# A minibinder against a HicB-like antitoxin

The binder covers a largely helical surface of its target, a HicB-like antitoxin domain-containing protein from the Patescibacteria group. Leucine, phenylalanine and methionine side chains form a hydrophobic patch there, with glutamates along one side and a short strand nearby. All structures and binding effects described here are computed predictions, not experimental results.

Target sequence: MELNLSYSLPVTIFKEGDAFVAYSPALDLSTAGLSEQDAKRMFEEATQLFFEELAEMGTTESVLTDLGWEKEAGVFQPPMVVQQSMMQVRV

Starting binder, 86 residues: RRPPVFLFLMRDGRLVGNRALDPDARLEIDADGRARLTARASELGLPDDRLVTLEGEAVPSSRPDVQVAEFEYPGLLYRAAQRVRN

This is the structural model for those sequences.
């Protein structure tokens, strides 16, 4: 198997109106929930299904490569998180 | 709480997008293998922000607790998957 049993992925939670949205750039995947905890639960469930579907379609390598994952010693690793910060931008 | 409907967007045999649909989405498969996906048009890449229904076909799944269906659209193939519902 070219995947680990689990991964630690970056997840940001936004409040959009009355909804909470969890997003990970490692998967380019977002989920919505009624609370912060609900959004996290939905994200965990969607992530499990995401990888199951990649295996079902036989597209794990191509999809993860397009998302910036790299194989190391035969196992895919997510893109490295170097820094997270808040940046001020002018509009 | 219902499990999310997960959507893959395919073009020319390549994955071009993926997302978990909002909770008001519905994936229904009947006994004849006909499938219906109801979701917000914006989540399907369509210009309107209303619920729309696509019609498609069930796809065999090796996982007994996951239902899968595909929906053909001009230039795109939608593949929807969801863990067992009611």
């Amino acid at each position: 198997m070219e995947l680990n049993l689990s991964y630690s992925l970056p997840v940001t939670i936004f409040k959009e109106g009355d909804a909470f949205v969890a997003y990970s750039p490692a998967l380019d995947l977002s989920t919505a929930g009624l609370s912060e905890q609900d959004a996290k639960r939905m994200f965990e469930e969607a992530t499990q299904l995401f990888f199951e579907e990649l295996a079902e379609m036989g597209t794990t390598e191509s999809v993860l490569t397009d998302l910036g994952w790299e194989k190391e010693a035969g196992v895919f690793q997510p893109p490295m998180v170097v820094q997270q910060s808040m940046m001020q931008v002018r509009v | 709480r219902r499990p999310p409907v997960f959507l893959f967007l395919m073009r020319d045999g390549r994955l071009v997008g993926n997302r978990a649909l909002d909770p008001d989405a519905r994936l229904e498969i009947d006994a004849d293998g006909r499938a219906r996906l109801t979701a917000r048009a914006s989540e399907l890449g369509l210009p309107d922000d209303r619920l729309v229904t696509l019609e498609g076909e069930a796809v065999p799944s090796s996982r007994p607790d996951v239902q899968v269906a595909e929906f053909e659209y001009p230039g795109l193939l939608y593949r929807a998957a969801q863990r067992v519902r009611n």

Each variant carries one binder mutation and is compared with the incumbent, the best design so far.

## The acidic side of the helix

V66R replaces a strand valine that rests against the target's Leu49. Predicted affinity decreases sharply, and the variant has no reliable bound structure. A long, charged side chain probably cannot fit this small hydrophobic site.

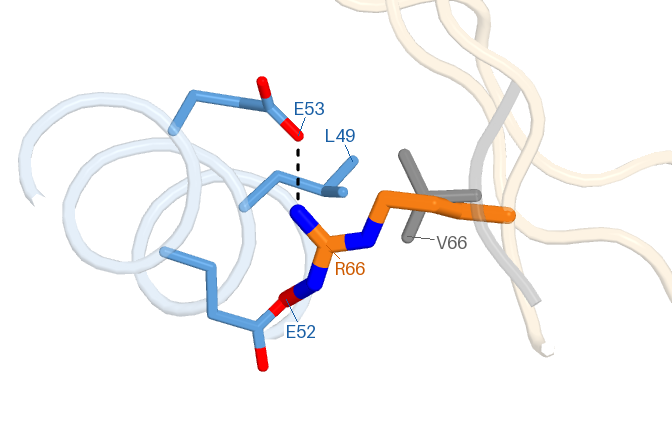
V66R near the target's Leu49, Glu52 and Glu53, with the old side chain gray, the new one orange and target residues blue. Each close-up shows one of several predicted models, with close polar atoms joined by dashes; some don't hold up in repeat predictions, and the text doesn't count them.

S61E changes a loop serine that only grazes the target's Glu56. This variant ranks worse. The new carboxylate lies near the target's Glu53 and Glu56, and repulsion likely disturbs the loop: binder Ser62 loses its hydrogen bonds to Glu56, and binder Arg63 its packing against Glu52.

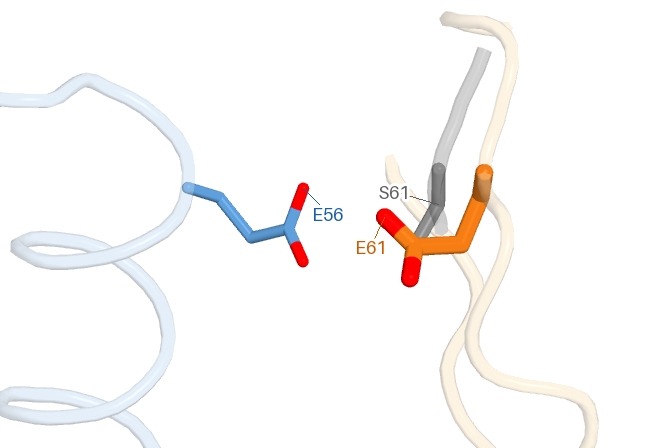
S61E beside the target's Glu56.

In the same loop, R63H replaces an arginine that forms salt bridges with the target's Glu52, Glu53 and Glu56. The mutation is predicted to diminish binding. Histidine still touches Glu52 and Glu56, but it is shorter and mostly neutral, and the vanished salt bridges probably explain the loss.

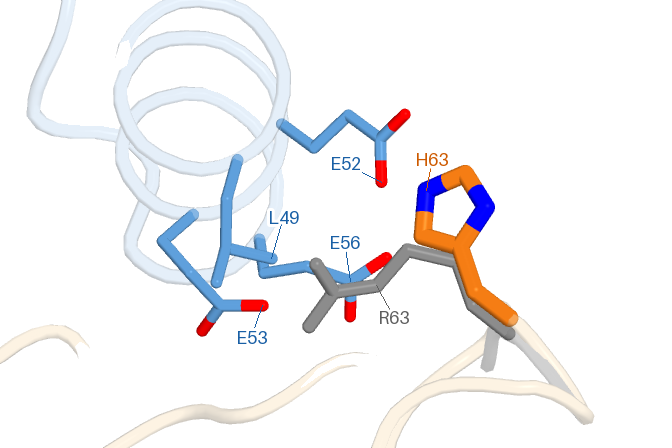
R63H with the target's Leu49, Glu52, Glu53 and Glu56.

## The first strand and the surrounding loops

F6L alters a phenylalanine in the first strand that contacts the target's Leu29, Leu49 and Phe50. The result is a predicted gain, and the variant becomes the incumbent. Leu6 keeps Leu49 and Phe50 but gives up Leu29, while binder Ala20 eases away from the target's Thr31. Lost contacts do not explain a gain, though a smaller hydrophobic side chain may sit more comfortably here.

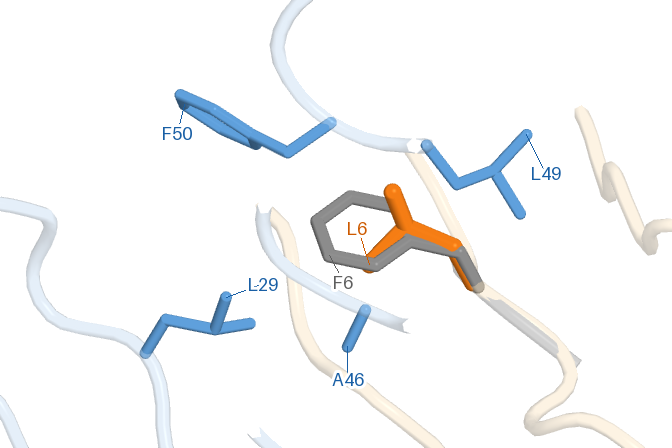
F6L among the target's Leu29, Ala46, Leu49 and Phe50.

P60A removes a loop proline at the fringe of the target's Glu56. Predicted affinity is essentially unchanged, so the incumbent stays. Alanine makes the same marginal contact, suggesting that the proline ring contributes little.

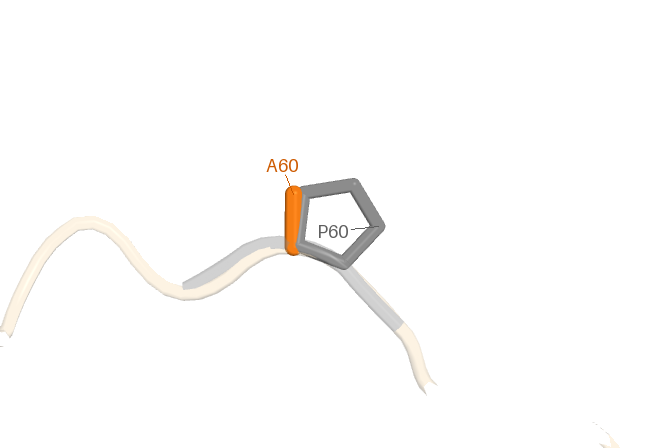
P60A, with no target residue near enough to be drawn.

D22R reverses the charge of a loop residue that brushes the target's Ala32. The variant ranks about level and is set aside. Arg22 forms a salt bridge with the target's Glu16, and binder Ala20 gains a backbone hydrogen bond to Ser30 and contact with Thr31. These peripheral additions apparently bring no net benefit.

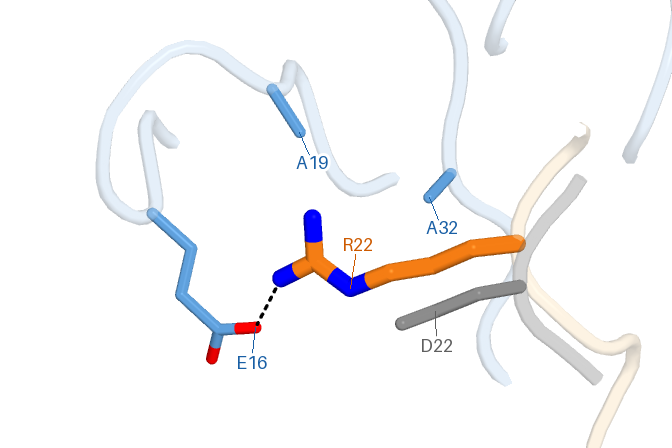
D22R with the target's Glu16, Ala19 and Ala32.

R1M replaces the N-terminal arginine, which lies against the target's Leu34 and Met42 and pairs with Asp38. Predicted binding holds steady, and the arginine is kept. Methionine settles against the target's Arg41 and Met42, so an exposed salt bridge at this flexible end seems dispensable.

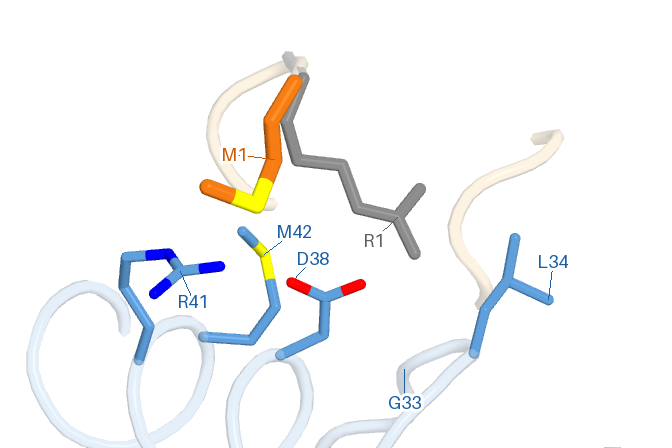
R1M near the target's Leu34, Asp38, Arg41 and Met42.

## The sheet's face and the N-terminus

F8T exchanges a strand phenylalanine that contacts the target's Phe50, Glu53 and Met57. It is predicted to boost binding and joins F6L in the incumbent. Thr8 retains only Met57, but binder Leu6 now reaches Glu53, and binder Arg1 reaches Arg41. Removing the ring may let the sheet settle differently, with a polar side chain suiting the boundary between hydrophobic and acidic surfaces.

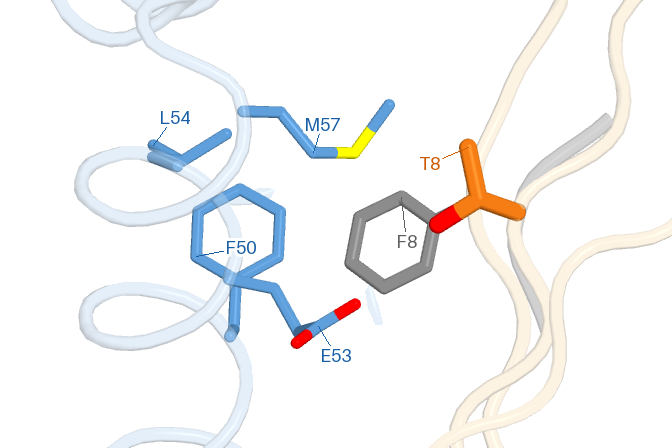
F8T facing the target's Phe50, Glu53, Leu54 and Met57.

R1Q neutralizes the terminal arginine, which now rests against the target's like-charged Arg41. There is no appreciable predicted change, and the mutation is not adopted. Glutamine merely skims the target's Asp38, Arg41 and Met42. With arginine, methionine and glutamine performing alike, this position appears permissive.

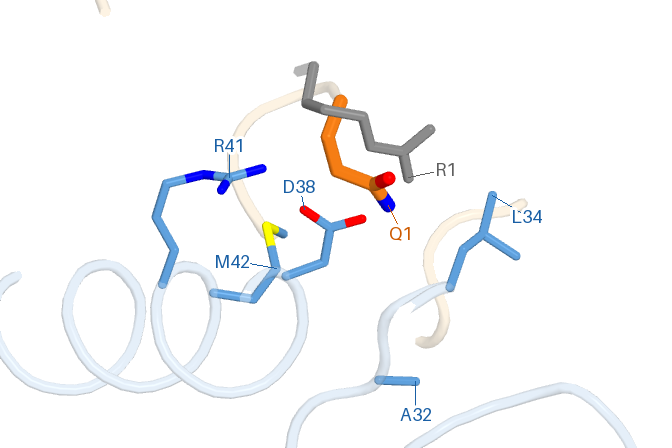
R1Q near the target's Asp38, Arg41 and Met42.

A81K lengthens a strand alanine that sits against the target's Leu49 and Glu53. This is a far poorer predicted binder. Lysine does form salt bridges with Glu53 and Glu56, and other contacts appear, including a hydrogen bond from binder Thr8 to Glu53. However, Thr8 leaves the target's Met57, binder Leu15 shifts from Val63 to Thr59, and binder Ser62 loses its backbone hydrogen bond to Glu56. The extra bulk probably displaces the sheet, outweighing the favorable charge.

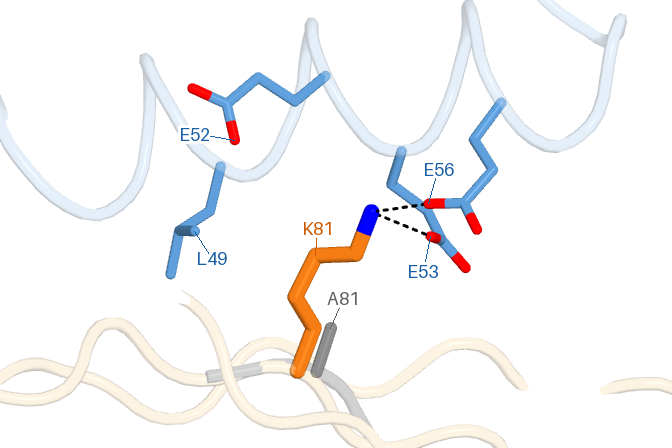
A81K with the target's Leu49, Glu52, Glu53 and Glu56.

T8V swaps a hydroxyl for a methyl group on the threonine touching the target's Met57. A large predicted loss follows. Valine scarcely reaches Met57, and binder Pro23 leaves the target's Ala32, although binder Ala20 gains contacts with Ser30 and Thr31. Because valine and threonine are similar in size, shrinkage alone is unlikely to explain threonine's advantage over phenylalanine. The hydroxyl may matter, but the contacts do not account for so large an effect.

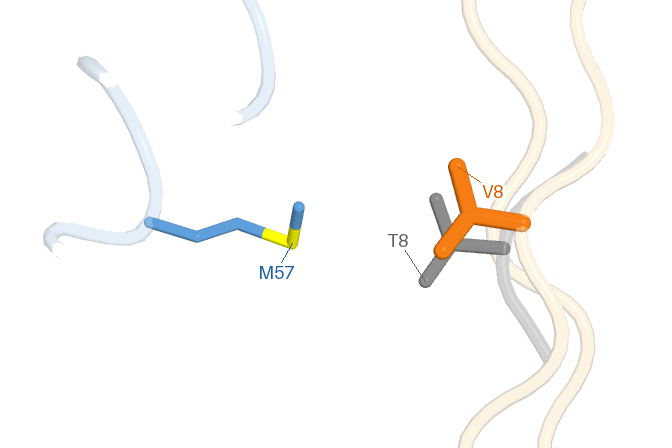
T8V beside the target's Met57.

R2M changes an arginine in faint contact with the target's Met42. The ranking hardly moves, and the incumbent stands. Methionine is just as detached, so this side chain probably has little role at the interface.

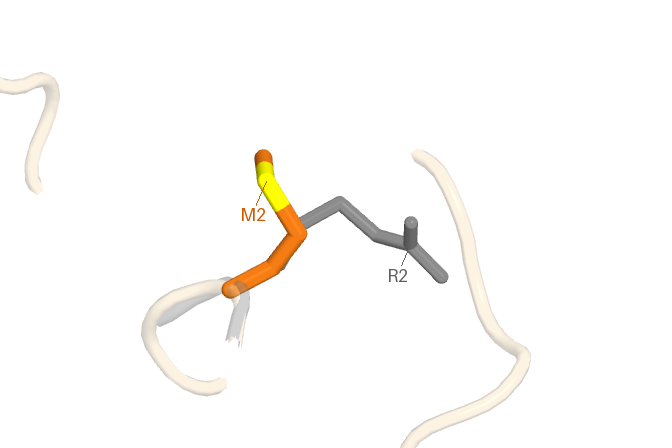
R2M, with no target residue within drawing range.

## The hydrophobic patch and its margins

N18H replaces an asparagine in the second strand that leans on the target's Phe50. Predicted affinity increases, and the mutation is carried forward with F6L and F8T. His18 keeps Phe50 and extends to the target's Val63, while binder Leu15 adds Thr59. The larger side chain likely covers more of the hydrophobic patch.

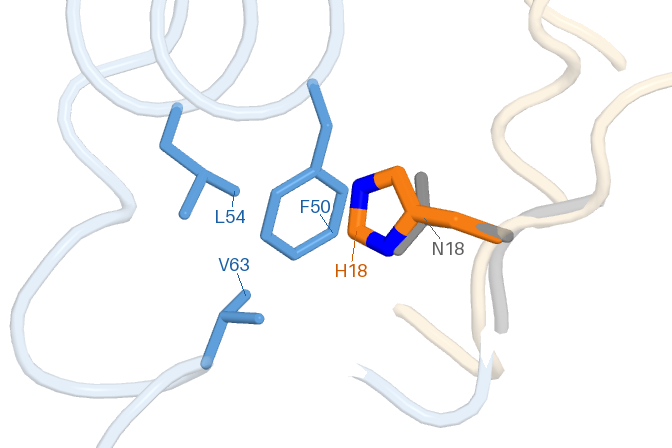
N18H with the target's Phe50, Leu54 and Val63.

M10F puts a ring in place of a methionine that just reaches the target's Met57. The variant is an equivalent predicted binder and is not retained. Phe10 contacts Met57 more fully, but binder Thr8 loses that partner, and binder Arg1 loses a salt bridge with the target's Glu45. The changes seem to cancel.

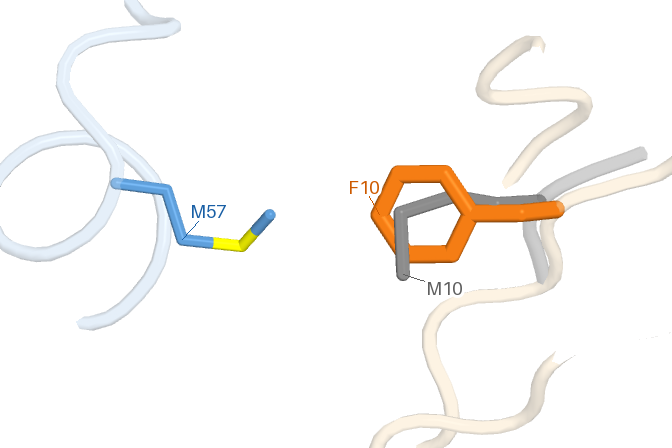
M10F beside the target's Met57.

A20H enlarges an alanine in light contact with the target's Leu29, Ser30, Thr31 and Ala46. It ranks much worse, and no dependable complex is predicted. Alanine's light contacts probably conceal a confined space, with too little room for a ring.

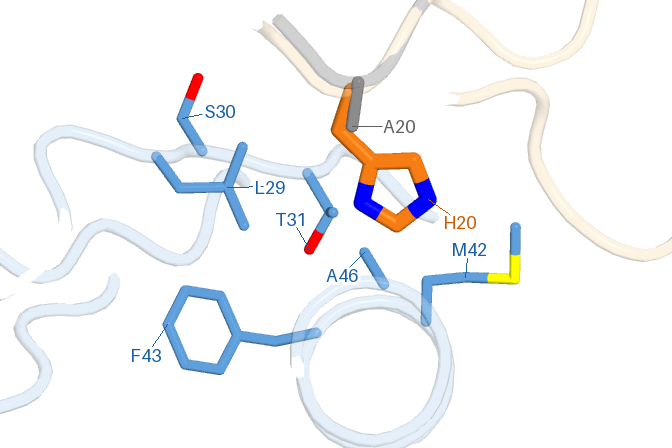
A20H laid onto the earlier design's pose, near the target's Leu29, Ser30, Thr31 and Ala46.

P3I replaces a proline that grazes the target's Met42 and Glu45. The predicted effect is neutral, so proline stays. Isoleucine remains equally peripheral, and a new backbone hydrogen bond between binder Arg2 and the target's Arg41 appears to add little.

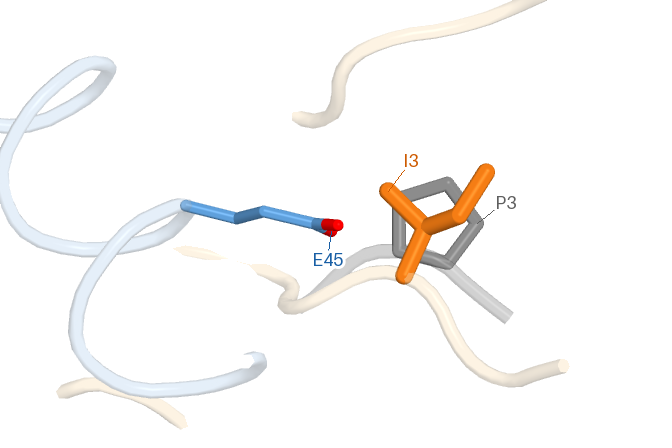
P3I near the target's Glu45.

H18M changes the histidine spanning the target's Phe50 and Val63. Predicted affinity stays about the same, and histidine is retained. Methionine keeps Phe50 and trades Val63 for Leu54 and Met57, while binder Arg1 loses Glu45 and binder Leu15 loses Thr59. Reaching further across the patch than asparagine does may matter more than having a ring.

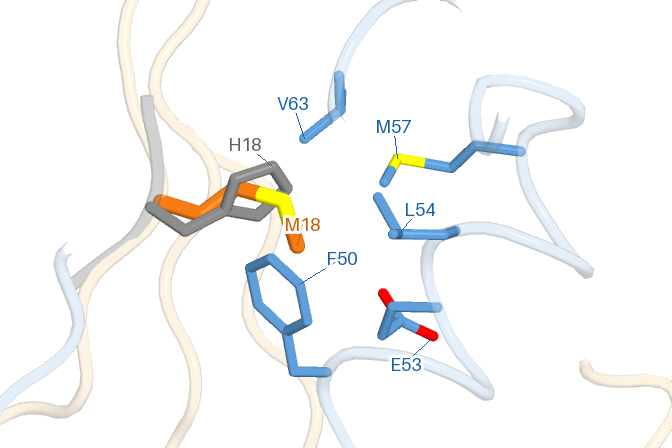
H18M among the target's Phe50, Glu53, Leu54, Met57 and Val63.

## What the target wants from a binder

The best design, F6L+F8T+N18H, is a far better predicted binder than the start, and its interface is modelled with confidence.

Final sequence: RRPPVLLTLMRDGRLVGHRALDPDARLEIDADGRARLTARASELGLPDDRLVTLEGEAVPSSRPDVQVAEFEYPGLLYRAAQRVRN

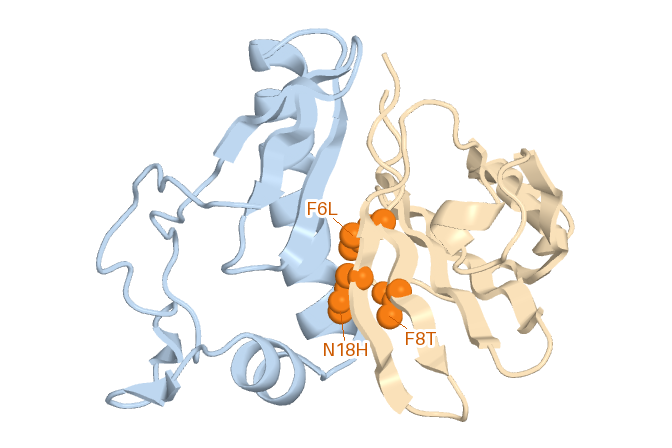
The final complex, with the target pale blue, the binder pale orange and side chains that differ from the start as orange spheres.

Against the hydrophobic patch, the predictions favor leucine over phenylalanine at binder position 6, facing the target's Leu49 and Phe50. They favor threonine at 8, beside Met57, and histidine or methionine at 18, over Phe50. Valine at 66 and alanine at 20 and 81 are best kept, since the bulkier replacements tried bring large predicted losses.

Along the acidic side, the predictions favor arginine at binder position 63, facing the target's Glu52, Glu53 and Glu56. Binder Ser62, Arg79, Arg83 and Arg85 also engage the target's glutamates, and Pro4, Leu15 and Pro23 add packing, though none of these is tested by mutation.

Binder positions 1 to 3, 10, 22 and 60 tolerate the substitutions tried without a predicted gain. The predictions argue against an acidic residue at 61, valine at 8, and extra bulk where the sheet lies close to the target, even when that bulk brings a salt bridge.